# Designing a nanobody against Paratox

Target, Paratox: MHKMKKFVQKNVKIIDIDNDEWQGRVIGLDYAINNDTEYDELILKPSEQRNGVVSFFENEIKSIEVI

Starting nanobody, numbered sequentially along the chain: QVQLVESGGGLVQAGDSLRLSCAASGRTFEIRYMAWFRQAPGKEREFVAAIRWSGSRTYYADSVRGRFTISKDNAKNTVNLRMNSLKSEDTAIYYCAAVDPDEPVYVFDTYSYDYWGQGTQVTVSS

The structures and binding outcomes described here come from computational prediction, and none has been measured.

## The binder's CDR2 and CDR3 loops

The first mutant changes binder Ser56 to Ile in CDR2 and Glu103 to Asp in CDR3, and it performs about the same as the starting design in silico. Neither sequence settles into a reliable binding mode, so there are no contacts to compare. The starting design remains the parent.

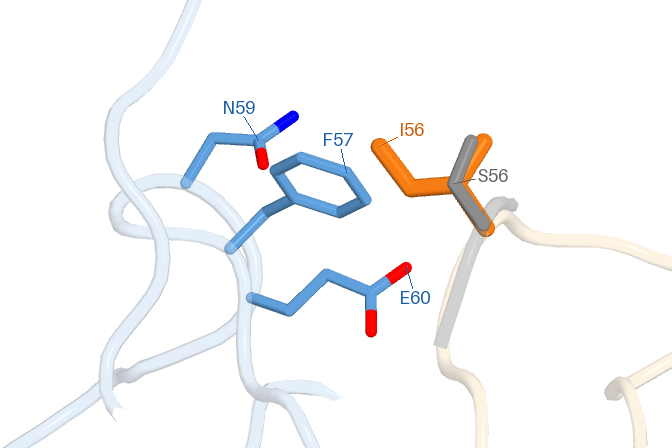
Ser56 to Ile near target Phe57, Asn59 and Glu60, with the old side chain gray, the new one orange and target residues blue. Only one of the repeated predictions is pictured each time, with dashes for its possible hydrogen bonds; the text follows the consensus of the predictions, so the two can differ.

Arg52 to Lys, in CDR2, is expected to enhance affinity. The model now places the nanobody with confidence, and Lys52 forms salt bridges with target Asp18 and Glu60. Both side chains are positive, so the likely difference is fit: lysine's compact amine may suit this spot better than arginine's broad guanidinium group. This mutant becomes the parent.

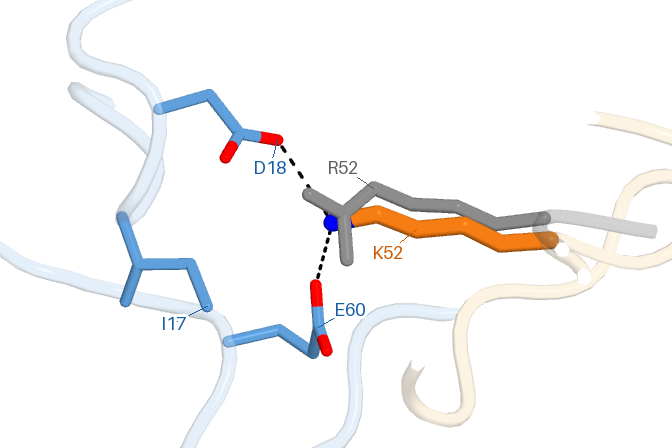
Arg52 to Lys, with target Ile17, Asp18 and Glu60.

Asp109 to Gln, in CDR3, is expected to hurt, and the parent stays. Asp109 makes no consistent contact with the target, yet the mutant's placement becomes uncertain. The contacts do not explain why.

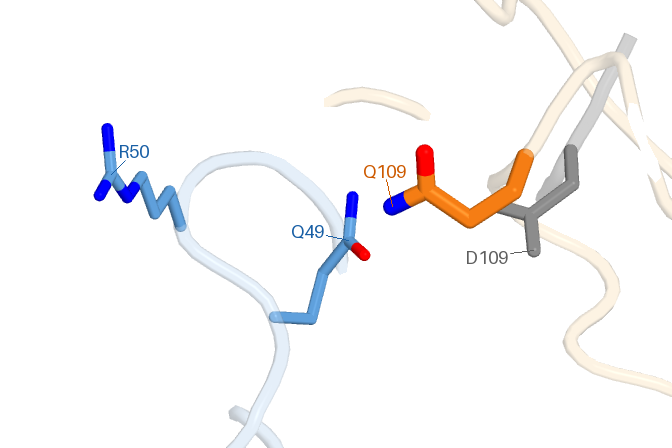
Asp109 to Gln, with target Gln49 and Arg50.

A mutant combining Lys52 to Arg and Thr58 to Met in CDR2 with Glu103 to Val and Tyr106 to Asp in CDR3 underperforms badly in silico. In the parent, Thr58 hydrogen-bonds to target Ser55 backbone to backbone, Glu103 lies near the like charge of target Asp20, and Tyr106 has no lasting contact. Removing that repulsion might seem useful, but no dependable complex forms. Undoing Lys52 is a plausible cause, though it is not tested alone here.

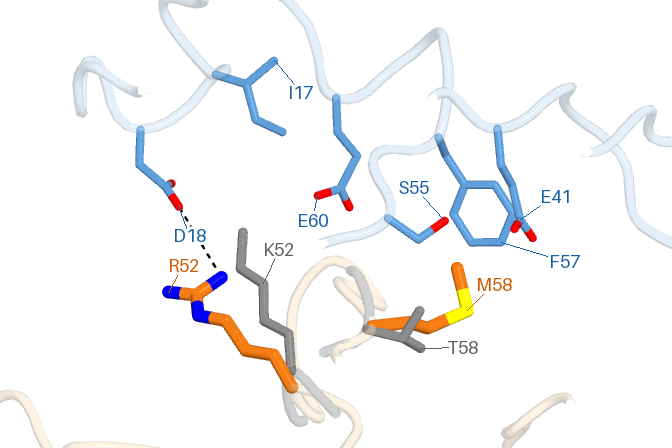
Thr58 to Met and Lys52 to Arg, with target Asp18, Glu41, Ser55, Phe57 and Glu60.

Gly55 to Ser, in CDR2, is expected to reduce affinity sharply. The glycine only grazes target Glu60, but with serine the model cannot place the binder reliably. So light a contact gives little clue to the cause, and the parent is unchanged.

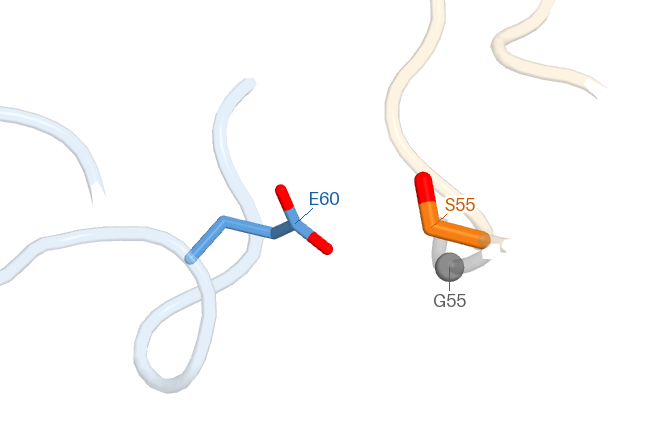
Gly55 to Ser, overlaid on the parent's pose, with target Glu60.

## Around target Ser55 and Glu60

The next mutant carries Ser56 to Asn and Thr58 to Arg in CDR2, plus Val105 to Thr and Phe108 to Arg in CDR3. It outperforms the parent in silico and replaces it.

Arg58 keeps threonine's backbone pairing with target Ser55. It adds salt bridges to target Glu41 and Glu60, another hydrogen bond to Ser55, and packing against Ser55 and Phe57. A long, positive side chain is a natural match for these two glutamates. Binder Ser56 lay against target Phe57 and hydrogen-bonded to Glu60 through backbone, whereas Asn56 both bonds to and rests on Glu60.

In CDR3, position 105 exchanges a faint contact with target Trp22 for one with Glu48. Position 108 gives up packing on target Gly52 and Val54 for a hydrogen bond to the Asn51 backbone.

Unchanged binder residues also shift. Lys52 leaves target Asp18 and Glu60 for Asp20, Arg57 stops packing on target Asp16 and bonds to the Ser55 backbone, and Asp62 gains a backbone hydrogen bond with target Asn51. Arg58 makes the richest new contacts, but the credit belongs to the set.

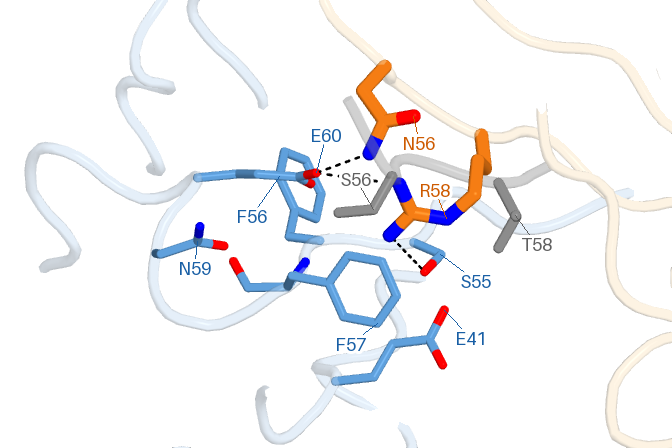
Thr58 to Arg and Ser56 to Asn, with target Glu41, Ser55, Phe57 and Glu60.

Pairing Asn56 to Thr with Tyr59 to Asn, both in CDR2, is expected to hurt greatly. The parent's Asn56 bonds to target Glu60, and its Tyr59 ring lies on target Trp22 and Val54. The mutant has no well-defined binding mode. A small polar asparagine would cover that hydrophobic surface poorly, although either mutation could be responsible.

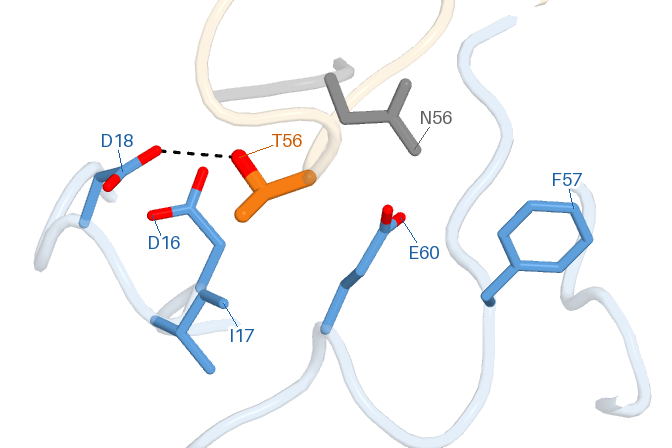
Asn56 to Thr, with target Asp18, Phe57 and Glu60.

Gly55 to Ser, now on the newer parent, again underperforms by a wide margin in silico. This time the complex holds, and serine brushes target Asp18 just as glycine does. However, binder Asn56 loses its hydrogen bond to target Glu60, and Arg57 loses its bond to the target Ser55 backbone. Serine seems to disturb its neighbors while adding no packing of its own.

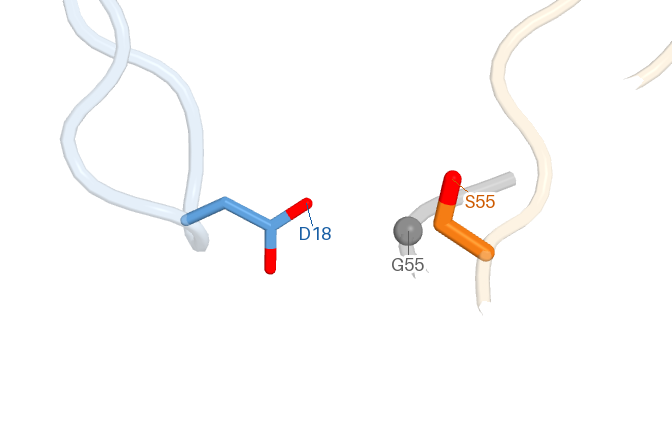
Gly55 to Ser, with target Asp18.

## The center of CDR2 and the target's acidic side chains

Lys52 to Arg together with Arg57 to Phe is expected to reduce affinity severely. In the parent, Lys52 pairs with target Asp20. Arg57 forms salt bridges with target Asp16 and Glu60, packs on Trp22, Val54 and Phe56, and bonds to the Ser55 backbone. Phenylalanine could offer packing but none of the polar interactions, and the predicted complex becomes unreliable. Arg52 has already fared poorly, so the blame may be shared.

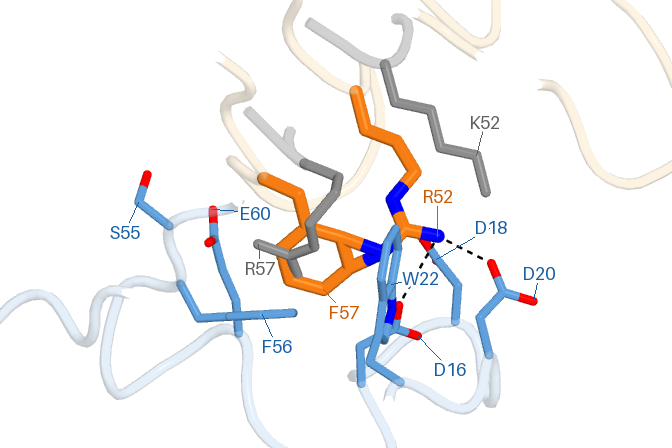
Arg57 to Phe and Lys52 to Arg, with target Asp16, Asp20, Trp22 and Glu60.

With Arg58 to Gly and Arg108 to Ala, the mutant falls far below the parent in silico. Glycine cannot reach target Glu41 or Glu60, and alanine lacks the side chain to bond to the target Asn51 backbone. No clear placement survives, probably because so much polar anchoring is removed at once.

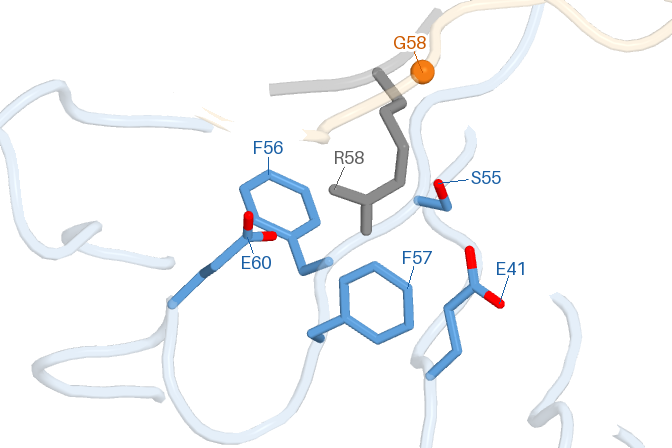
Arg58 to Gly, with target Glu41, Ser55, Phe57 and Glu60.

Combining Lys52 to Met, Asn56 to Arg and Arg58 to Lys with Pro104 to Ser in CDR3 is expected to hurt considerably. These mutations alter the residues that meet target Asp20, Glu60, Glu41 and Trp22, the last of which Pro104 packs against. The binding mode becomes uncertain although CDR2 keeps its net charge, which suggests that the position and shape of each charged group matter.

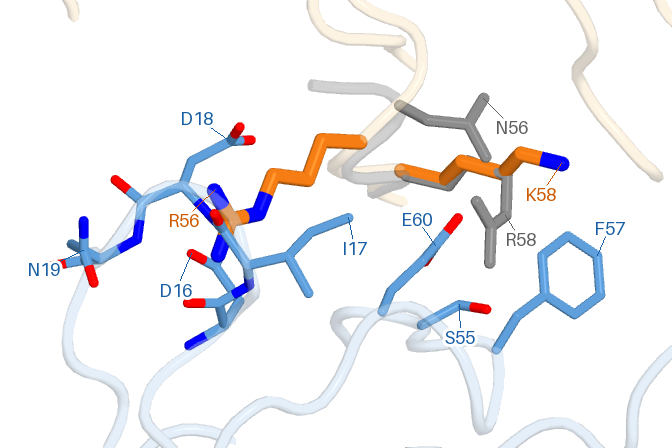
Arg58 to Lys and Asn56 to Arg, overlaid on the parent's pose, with target Asp18, Ser55, Phe57 and Glu60.

Arg58 to Met alone is expected to reduce affinity steeply. Methionine is long and flexible, but it cannot form salt bridges with target Glu41 and Glu60, and the model no longer settles on a complex. This parent appears to depend on arginine's charged tip.

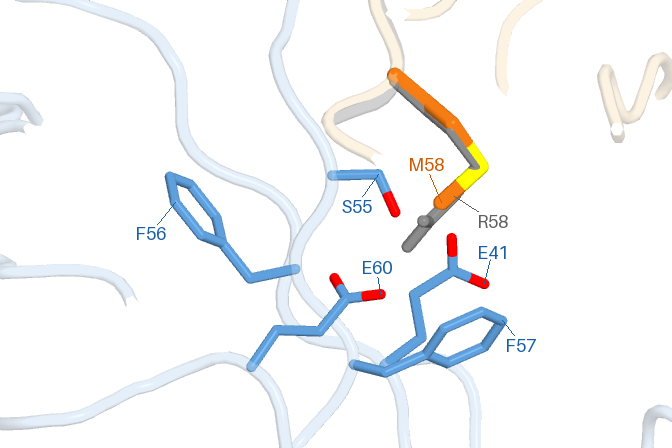
Arg58 to Met, overlaid on the parent's pose, with target Glu41, Ser55, Phe57 and Glu60.

Arg57 to Gly also underperforms heavily in silico. Deleting the side chain removes both the charge that meets target Asp16 and Glu60 and the bulk that covers Trp22, Val54 and Phe56. No trustworthy binding mode remains.

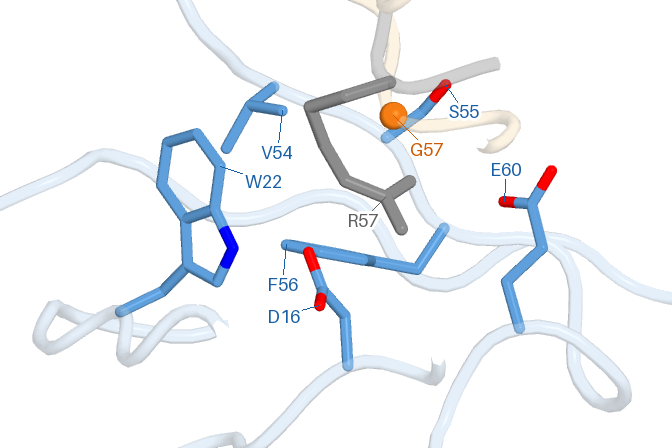
Arg57 to Gly, with target Asp16, Trp22, Val54, Phe56 and Glu60.

Arg57 to Tyr is expected to hurt badly as well, again leaving the placement unresolved. Tyrosine offers a ring and a hydrogen-bonding hydroxyl, but no positive charge. Taken with glycine and phenylalanine, this suggests that the site needs charge as well as packing. The parent keeps both CDR2 arginines, 57 and 58.

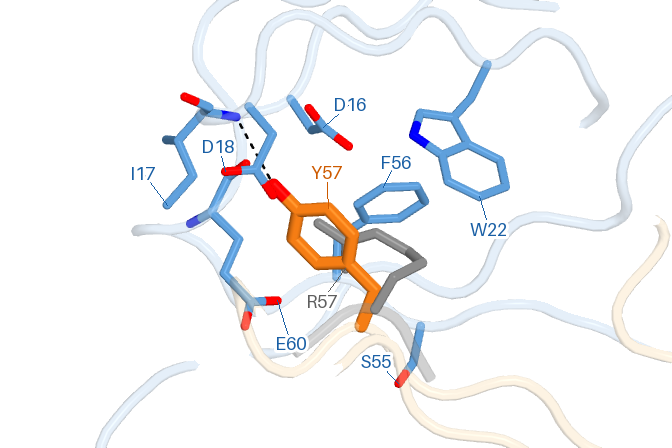
Arg57 to Tyr, with target Asp16, Trp22, Phe56 and Glu60.

## The edges of the interface and their neighbors

Tyr106 to Asn, in CDR3, is expected to help, and it is carried forward. Neither residue touches the target consistently, so direct contacts do not account for the gain.

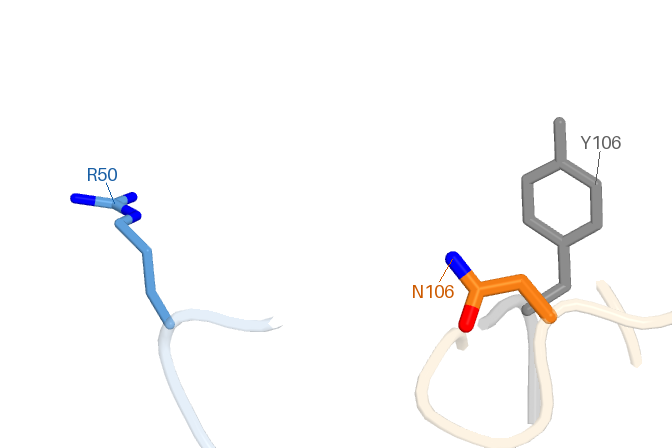
Tyr106 to Asn, with target Arg50.

Gly55 to Thr with Arg108 to Phe outperforms the parent in silico and takes its place. Glycine only skims target Ile17, Asp18 and Glu60, whereas threonine packs on Asp18. Arg108 had hydrogen-bonded to target Gln49 and the Asn51 backbone while packing on Gln49. The restored phenylalanine lies against target Gln49 and Gly52, where the absence of a side chain leaves room for a ring.

Meanwhile, binder Lys52 loses its salt bridge to target Asp20, and Asn56 its hydrogen bond to Glu60. Better packing may outweigh these losses, but the two mutations cannot be credited separately. Serine's poor showing evidently does not mean that position 55 must be glycine, and threonine's extra methyl group may make the difference.

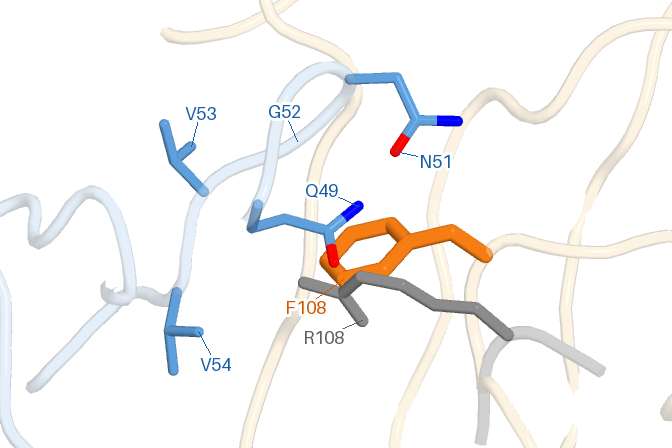
Arg108 to Phe, with target Gln49, Asn51 and Gly52.

A mutant with Glu30 to Asp and Arg32 to Gly in CDR1, Arg58 to Lys in CDR2 and Val107 to Ala in CDR3 is expected to reduce affinity greatly. Positions 30, 32 and 107 have no stable target contact before or after. Lys58 keeps the salt bridge to target Glu41 and the backbone pairing with Ser55, but loses the Glu60 bridge, the other Ser55 bond and the packing on Phe57.

Nearby, binder Thr55 comes off target Asp18, and Arg57 loses its Glu60 salt bridge and its bond to the Ser55 backbone. New contacts from Lys52 to target Asp18, Asn56 to target Phe57 and the Arg57 backbone to target Glu60 do not compensate. Lysine probably cannot span as many partners as arginine, though the other mutations may contribute.

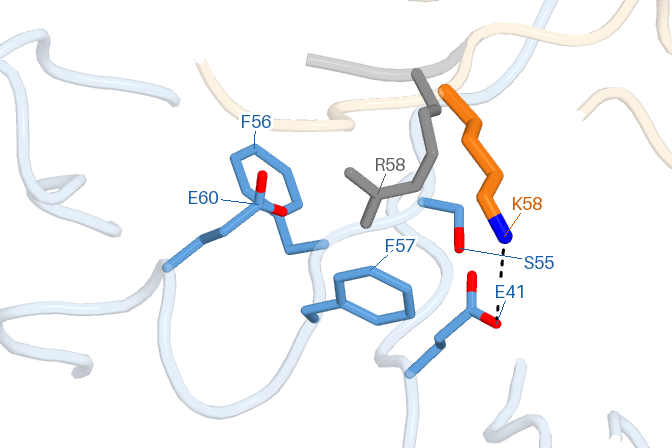
Arg58 to Lys, with target Glu41, Ser55, Phe57 and Glu60.

## What Paratox asks of a binder

The best design is the mutant that introduced Thr55 and restored Phe108. It far outperforms the start in silico and has a confidently predicted interface. It differs from the start by Lys52, Thr55, Asn56, Arg58, Thr105 and Asn106.

Final sequence: QVQLVESGGGLVQAGDSLRLSCAASGRTFEIRYMAWFRQAPGKEREFVAAIKWSTNRRYYADSVRGRFTISKDNAKNTVNLRMNSLKSEDTAIYYCAAVDPDEPTNVFDTYSYDYWGQGTQVTVSS

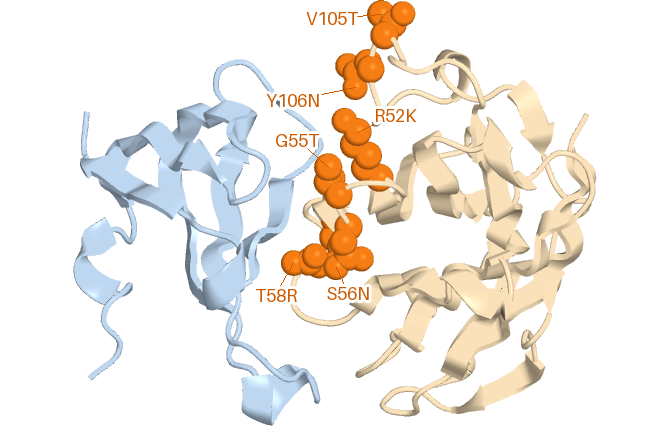
The final complex, with the target pale blue, the binder pale orange and side chains that differ from the start as orange spheres.

The predictions favor two arginines at the center of CDR2. Binder Arg57 bridges target Asp16 and Glu60 while covering Trp22, Val54 and Phe56. Arg58 bridges target Glu41 and Glu60 and pairs with the strand at Ser55. Around them, the favored design packs Tyr59 on target Trp22 and Val54, Thr55 on target Asp18, and Phe108 on target Gln49 and Gly52.

The framework extends this interface, although none of these positions was varied. Binder Tyr60 pairs its backbone with target Val53 and packs on Ser55, and Asp62 forms a salt bridge with target Lys45. Arg65 pairs with target Asp30 while resting on Ile43 and Val53, and Arg82 bonds to the target Asn35 backbone.

The predictions also favor Lys52 and Asn106, and argue for keeping Asp109, though none makes a steady contact in the final complex. They disfavor arginine at binder position 52, serine at 55, and replacing Arg57 or Arg58, whether with a neutral residue or, at 58, probably even with lysine.